# Fitting a minibinder to PdxT

The starting design was a helical minibinder of 67 residues, set against PdxT, a subunit of pyridoxal 5'-phosphate synthase. All structures and binding effects described here were computed, and none was measured.

Target sequence: MIGILGLQGDYAAHGKMLDALAVESRVVKKPDQLSTVDGLIFPGGESTTLIKLMDSWEFWAPLRDFAADGNPIFGTCAGMILLAQGVSNPSQKSLGLIDIDVERNSYGRQVDSFEGTGVWAADGQPRSLPMIFIRAPRIARLGDGVAALATCGDDVVVARQGQVLVASFHPELTSDLSIHRYFVDMVGR

Starting binder: MREMMYYLIRLARNGQDRELDREVNRLTKKELMEVLADLYEEDSESEARQRAIDKVRERIQDEIRAR

Folding the sequences together gives this model.
Amino acid sequence: MIGILGLQGDYAAHGKMLDALAVESRVVKKPDQLSTVDGLIFPGGESTTLIKLMDSWEFWAPLRDFAADGNPIFGTCAGMILLAQGVSNPSQKSLGLIDIDVERNSYGRQVDSFEGTGVWAADGQPRSLPMIFIRAPRIARLGDGVAALATCGDDVVVARQGQVLVASFHPELTSDLSIHRYFVDMVGR
Amino acid sequence: MREMMYYLIRLARNGQDRELDREVNRLTKKELMEVLADLYEEDSESEARQRAIDKVRERIQDEIRAR
Repeated sequence: MIGILGLQGDYAAHGKMLDALAVESRVVKKPDQLSTVDGLIFPGGESTTLIKLMDSWEFWAPLRDFAADGNPIFGTCAGMILLAQGVSNPSQKSLGLIDIDVERNSYGRQVDSFEGTGVWAADGQPRSLPMIFIRAPRIARLGDGVAALATCGDDVVVARQGQVLVASFHPELTSDLSIHRYFVDMVGR
Repeated sequence: MREMMYYLIRLARNGQDRELDREVNRLTKKELMEVLADLYEEDSESEARQRAIDKVRERIQDEIRAR
């Protein structure tokens, strides 16, 4: 059972991706539902609003406990921001569950949303992967224990440390299941 | 695209689903991605906002599949 954090953003799109993989999922709106799932997807949205909702529903300590119990977490876009060790430009509080630094406005004052093609290198031979960036954050620093799993141009856009997976873009906006399948395999191990 | 975002939210709030679909179908892929970004940045959380997000997302997915 994979949970999908349903505080904000397009959590329904992640449910459709898991349906295509024949994996059961459930929307998580309250911290006590975390005991019913074996892994969590933390969808994109707006990070400041997600922080307000996490404050209101008291998600901070339960999410840290969920991760400390070894349950996988996959954060996309704003979800990556909330999982990062450090957040800058501007600074923002986060869960600190993966040793990366993230810039919130790093594609500039002119950051457009765009479709790109990157390289997925997490399994087997590297291959091209469509990537949809919606005013996406940038990984500014990878800690020594963090694996780079995908790049777009010179940027790392998918990273993993232990049971924490992050993507700077929105894989749920394409038909490509590669990253969701990778996360499902993390949960099943 | 903030004006379009507010219009889409209003159509969703009013239950004007046919008009919502029509307006979303008129947007280019670039416009769809920009209005989605504005929807994500909108501070107010509501069912109308989520329905607007759903319509825009589905239209983006249709654009990508058509290639």

The binder's third helix lay across target Ile134 and Arg135, and the following loop reached target Thr49. Its fourth helix ran past target Asp10, Lys16 and Leu173. Each mutant was built from the incumbent, the best design so far, and compared with it. Mutations always refer to the binder.

## The fourth helix, the loop and the charged edge

The first mutant combined Asp54Ser and Arg57Ser. Asp54 sat near the target's similarly charged Asp10, while Arg57 formed a salt bridge with that aspartate, rested on target Ala13 and Leu173, and came close to target Lys16. The predicted effect was neutral, and the starting design stayed. Ser57 hydrogen-bonded to target Asp10 and Ser54 only grazed it, so reduced repulsion may have offset the lost salt bridge.

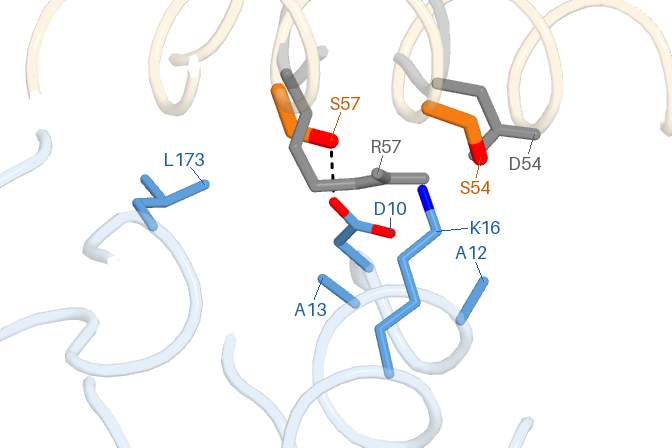
Arg57Ser and Asp54Ser near target Asp10, Lys16 and Leu173, with old side chains gray, new ones orange and target residues blue. Each close-up shows one of several predicted models, with close polar atoms joined by dashes; the discussion ignores those that don't recur across predictions.

Next came Glu34Lys with Asp43Leu. Glu34 paired with target Arg135, though close to target Asp112, and Asp43 hydrogen-bonded to target Thr49. The pair was expected to hurt. The binder could not be placed reliably; a lysine facing an arginine is one possible cause, but neither mutation was tested alone.

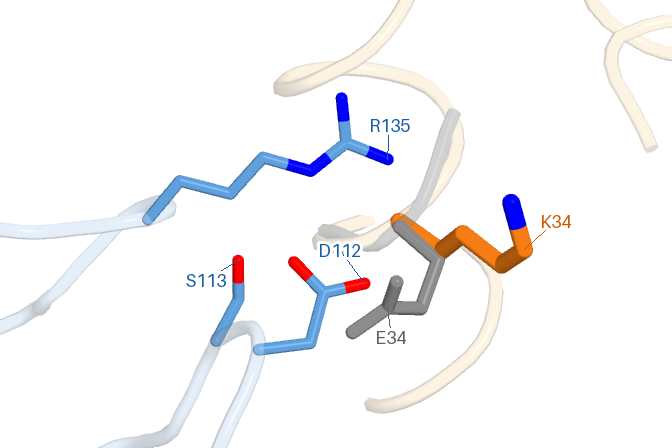
Glu34Lys beside target Asp112, Ser113 and Arg135.

Lys29Arg, Leu36Val, Asp38Gly and Glu45Arg arrived together. Lys29 and Asp38 made salt bridges with target Glu115 and Arg135 respectively, Leu36 lay against target Ile134 and Leu173, and Glu45 brushed target Leu7. This set was predicted to diminish binding, and its placement was uncertain. Glycine may have loosened the helix as well as removing a charge partner.

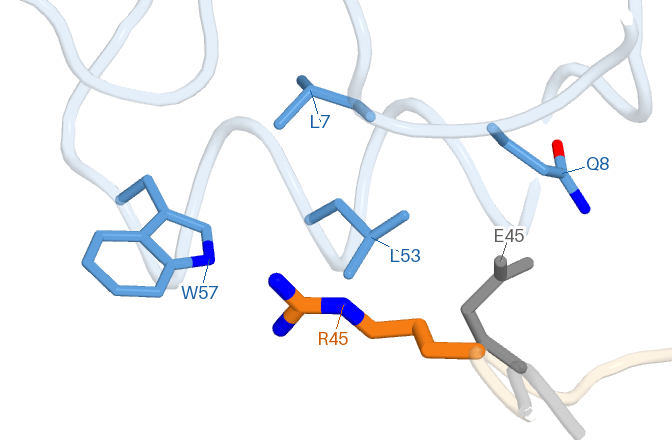
Glu45Arg with target Leu7, Gln8, Leu53 and Trp57.

Asp43Lys and Arg57Thr revisited the loop's hydrogen bond to target Thr49 and the arginine spanning target Asp10, Ala13 and Leu173. The predicted effect was strongly positive, making this the new incumbent. Lys43 leaned on target Thr49, while Thr57 had no consistent partner. The binder shifted, letting its Tyr40 hydrogen-bond to target Asp10 and taking its Asp54 away from that negative charge. The benefit may have come from this reseating, though neither mutation can be credited separately.

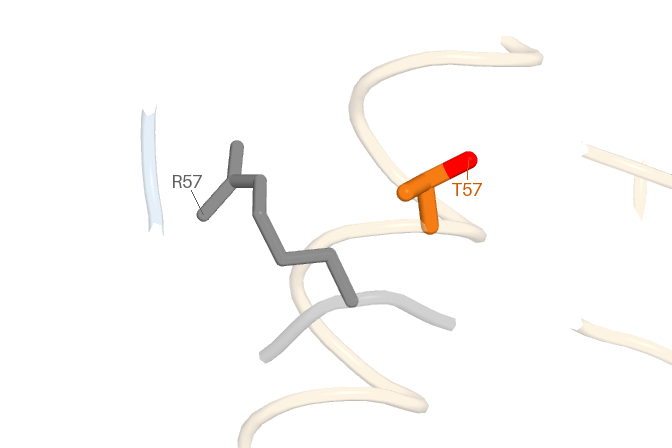
Arg57Thr, with no target residue close enough to be drawn.

## The third helix and its neighbors

Another mutant carried Lys29Pro, Glu34Pro, Leu36Met and Arg65Gln. In the incumbent, Lys29 paired with target Glu115, Glu34 engaged target Ser113 and Arg135, and Leu36 touched target Leu173. Arg65 hydrogen-bonded to the backbone of target Glu172 and lay on target Leu173 and Thr174. The combination was expected to hurt badly. In a shifted pose, neither proline held a contact, Met36 met target Ile134, and Gln65 merely skimmed target Ser175. Proline lacks the backbone hydrogen that helices rely on, so distortion plausibly compounded the lost salt bridges.

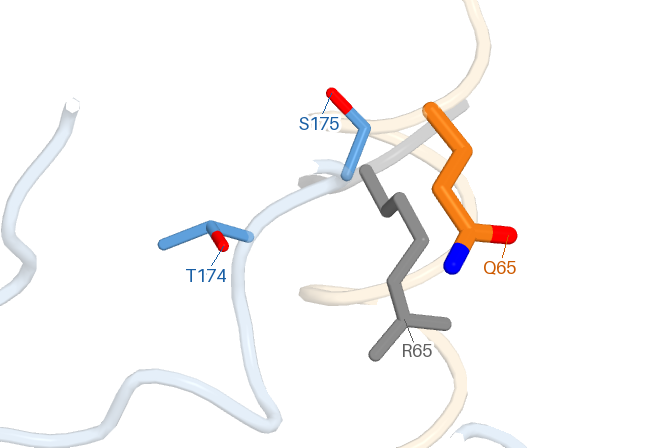
Arg65Gln near target Thr174 and Ser175.

Glu41Asp shortened a side chain that rested against target Glu46 and paired with target Arg135. Here the predicted effect was negative. Asp41 kept the salt bridge but lost the Glu46 contact, and the binder moved, separating its Leu36 from target Leu173 and its Lys43 from target Thr49. In this setting, the shorter reach may have pulled the helix out of position.

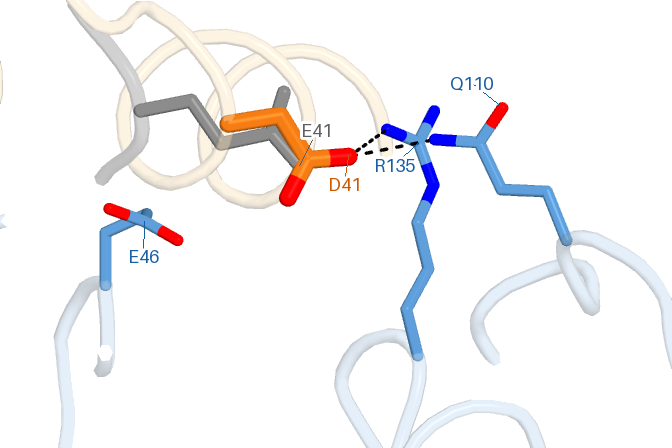
Glu41Asp among target Glu46, Gln110 and Arg135.

## Along the fourth helix

Arg51Ala replaced a residue with no lasting contact with the target. It was predicted to diminish binding sharply, and no dependable pose emerged. The contacts do not explain this, although the arginine might have supported the binder's own fold.

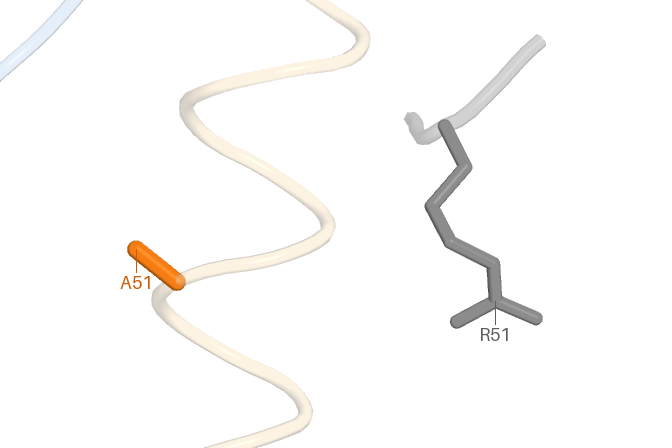
Arg51Ala, with no target residue within drawing range.

Gln61Ile changed a glutamine that hydrogen-bonded to target Asp10 and touched target Leu173. This mutation was expected to hurt severely, leaving the binder without a trustworthy placement. Isoleucine cannot supply that hydrogen bond, which may have mattered with these particular neighbors.

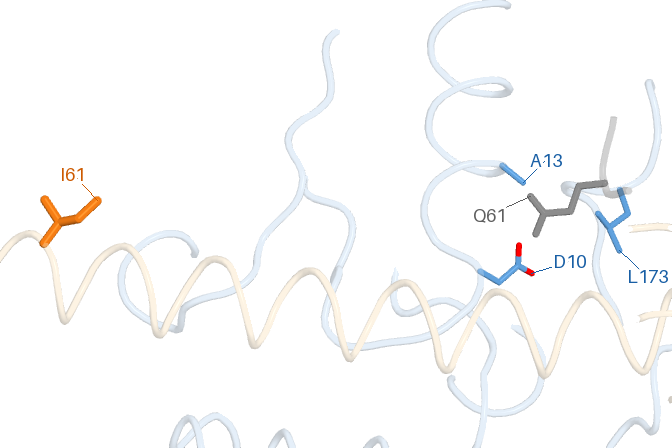
Gln61Ile facing target Asp10, Ala13 and Leu173.

Glu41Asp and Gln61Ile then reappeared alongside Lys43His and Arg65Lys. The outgoing Glu41 met target Glu46 and Arg135, Lys43 met target Thr49, Gln61 met target Asp10 and Leu173, and Arg65 lay along target Glu172 to Thr174. Together they were predicted to boost binding, and the mutant became the incumbent. Asp41 retained the salt bridge, His43 covered target Thr49 and Leu53, Ile61 nestled against target Asp10, Ala13 and Leu173, and Lys65 stayed on Leu173. Two mutations that had been unfavorable alone thus belonged to a favorable set. Perhaps the changes at 43 and 65 let them sit differently, but the individual contributions are unknown.

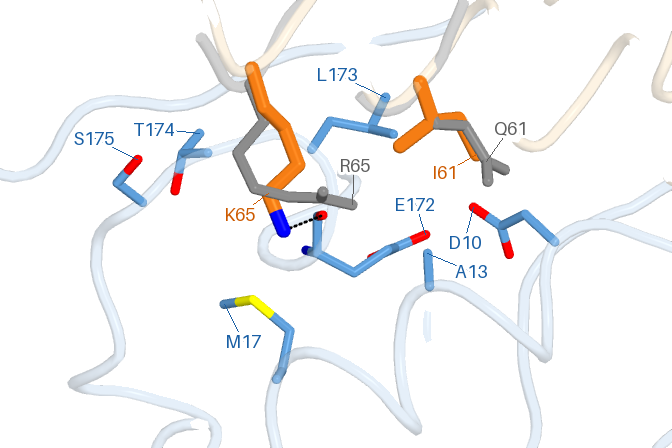
Arg65Lys and Gln61Ile near target Asp10, Ala13, Leu173 and Thr174.

## The center of the interface and its rim

Leu36Tyr, Tyr40Thr, His43Tyr and Thr57Lys followed. Leu36 touched target Ile134 and Leu173, while Tyr40 hydrogen-bonded to target Asp10 and the binder's backbone there reached target Gln8; the ring lay among target Gly45, Ile134 and His170. His43 covered target Thr49 and Leu53, and Thr57 scarcely reached target Asp10. The predicted effect was strongly negative. The pose shifted, with Tyr36 hydrogen-bonding to target Asp10, Lys57 forming a salt bridge to it, and Tyr43 keeping the histidine's partners. Thr40 retained only the backbone bond, suggesting that new polar contacts could not make up for an underfilled center.

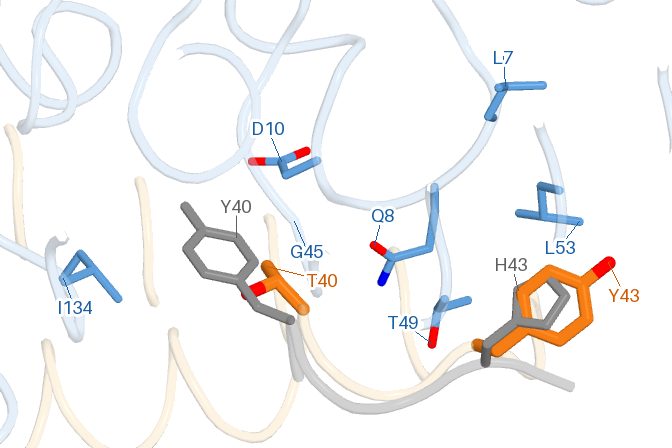
Tyr40Thr and His43Tyr with target Gln8, Asp10, Thr49, Leu53 and Ile134.

Ala37Ile enlarged a small residue lying against target Arg135. It was expected to hurt. Ile37 additionally reached target Asp112 and Ile134, but binder Asp38 lost its salt bridge to target Arg135, and binder Met33 left target Ser113 and Phe114. The added bulk probably wedged its neighbors away.

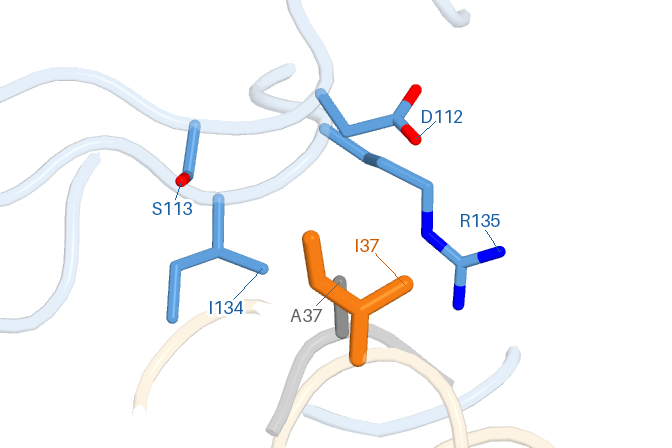
Ala37Ile against target Asp112, Ser113, Ile134 and Arg135.

The next mutant combined Lys29Arg, Asp38Asn, Glu58Pro and Ile61Val. Lys29 and Asp38 paired with target Glu115 and Arg135, Glu58 touched target Ala12, and Ile61 spanned target Asp10, Ala13 and Leu173. These mutations were predicted to diminish binding greatly. Arg29 and Pro58 kept the old partners, but Asn38 offered only a hydrogen bond and Val61 reached only Leu173. A lost charge pair, thinner packing and a proline within a helix could all have contributed.

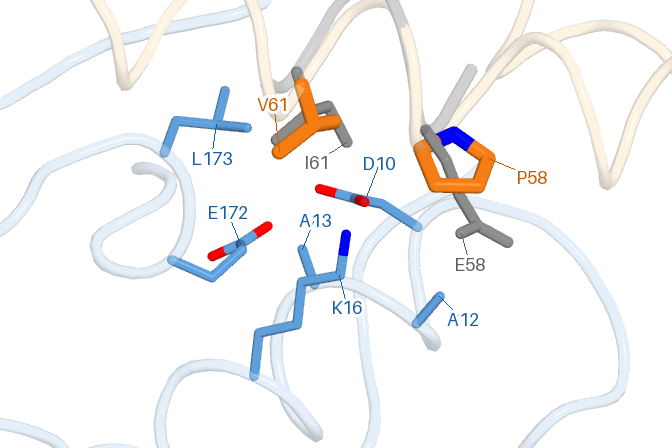
Ile61Val and Glu58Pro near target Asp10, Ala12, Ala13 and Leu173.

Leu36Tyr was then paired with Lys65Glu. Both original residues touched target Leu173, and Leu36 also met target Ile134. The predicted effect was heavily negative, and the binder's position was unresolved. Tyrosine may have crowded the center, or glutamate may have been repelled by target Glu172.

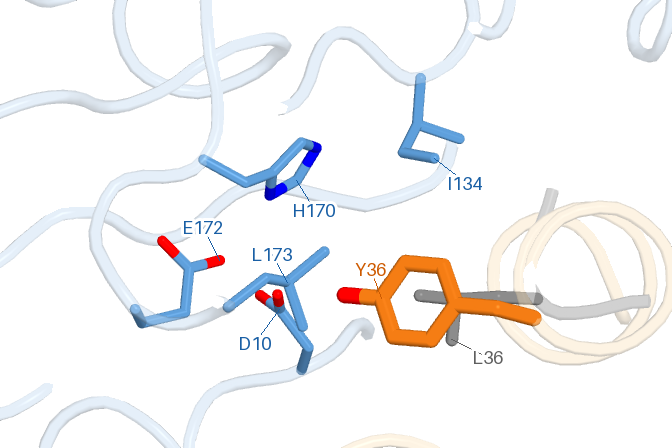
Leu36Tyr among target Asp10, Ile134, His170 and Leu173.

## Where the third helix meets the loop

Tyr40Leu exchanged the ring that hydrogen-bonded to target Asp10 and lay among target Gly45, Ile134 and His170. The mutation was expected to help, and it was carried forward. Leu40 fitted against target Gly9, Asp10 and Ile134, kept the backbone bond to target Gln8, and added one to the backbone of target Glu46. The backbone of binder Glu42 also bonded to target Gln8. Leucine seemed compact enough to let the main chains approach while still filling space that threonine had not.

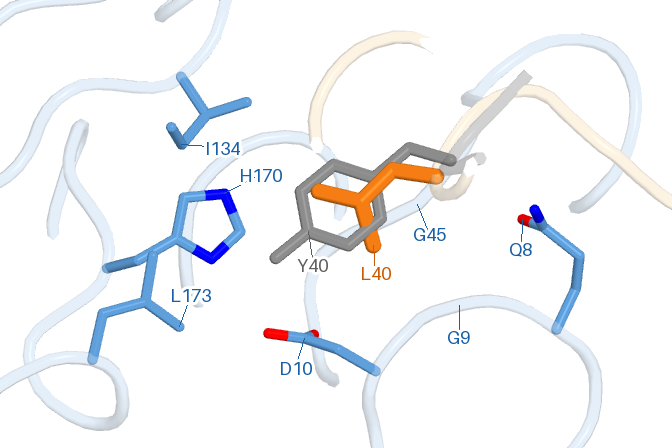
Tyr40Leu surrounded by target Gln8, Gly9, Asp10 and Ile134.

Met33Ile and Asp38Met were combined with two reversions, Leu40Tyr and Ile61Gln. Met33 covered target Ser113, Phe114, Ile132 and Ile134, and Asp38 paired with target Arg135. Leu40 lay against target Gly9, Asp10 and Ile134, and Ile61 against target Asp10, Ala13 and Leu173. This mutant was predicted to diminish binding substantially, and no convincing complex formed in the model. It undid the favorable leucine and probably disturbed several other anchors too.

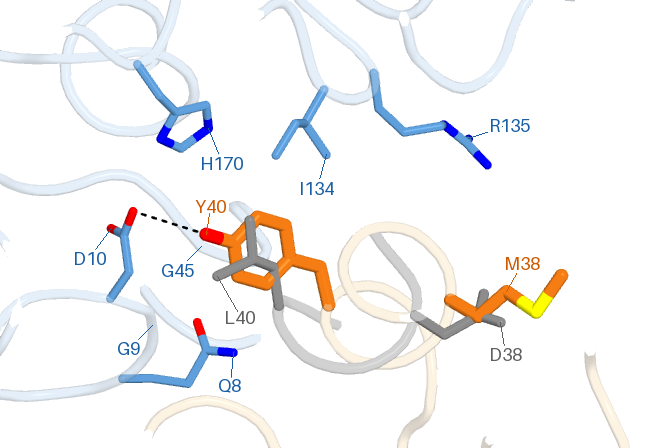
Leu40Tyr and Asp38Met near target Asp10, Ile134, Arg135 and His170.

Glu42Gln removed the charge from a loop residue whose backbone hydrogen-bonded to target Gln8. Predicted binding was essentially unchanged, so the incumbent stayed. Gln42 made the same bond, as befits a contact that does not use the side chain.

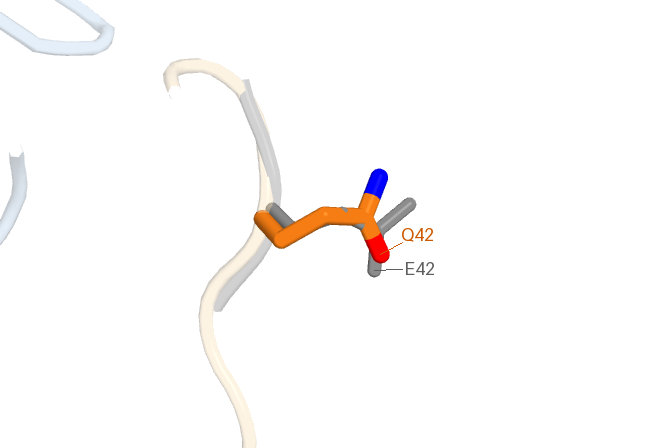
Glu42Gln, with no target residue near enough to be shown.

## What PdxT wants from a binder

The best design carried Tyr40Leu, Glu41Asp, Asp43His, Arg57Thr, Gln61Ile and Arg65Lys. Its interface was modelled with confidence, and its predicted binding was far better than the starting design's.

Final binder: MREMMYYLIRLARNGQDRELDREVNRLTKKELMEVLADLLDEHSESEARQRAIDKVTERIIDEIKAR

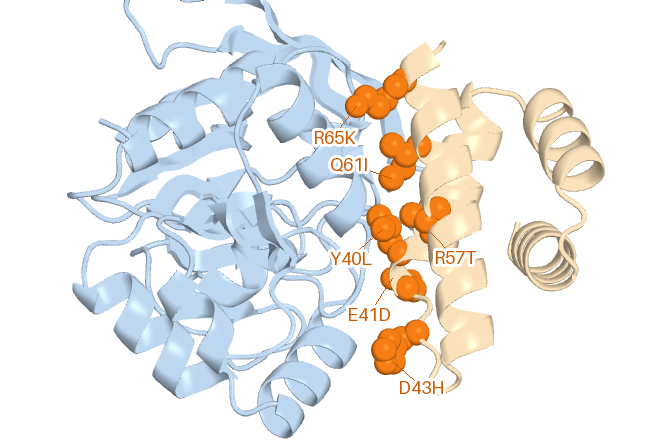
The whole final complex, with the target pale blue, the binder pale orange and side chains that differ from the start as orange spheres.

The predictions favored a hydrophobic center of moderate bulk: binder Met33, Leu36 and Leu40 around target Ile134, with a small Ala37 against target Arg135. Leucine at 40 went with backbone hydrogen bonds to target Gln8 and Glu46. Binder His43 covered target Thr49 and Leu53, while Ile61 and Lys65 lay on target Leu173, although isoleucine was favored only with accompanying mutations.

Around that center, the preferred design matched the target's charges. Binder Asp38 and Asp41 faced target Arg135, Glu58 and Asp62 faced target Lys16, and Lys29 faced target Glu115. Position 57 needed no salt bridge, and position 42 tolerated losing its charge.

The predictions argued against extra bulk at 37 and against alanine at 51, despite its lack of target contact. Helix prolines, tyrosine at 36, threonine at 40 and loss of the acid at 38 also looked risky, though each appeared only in combinations.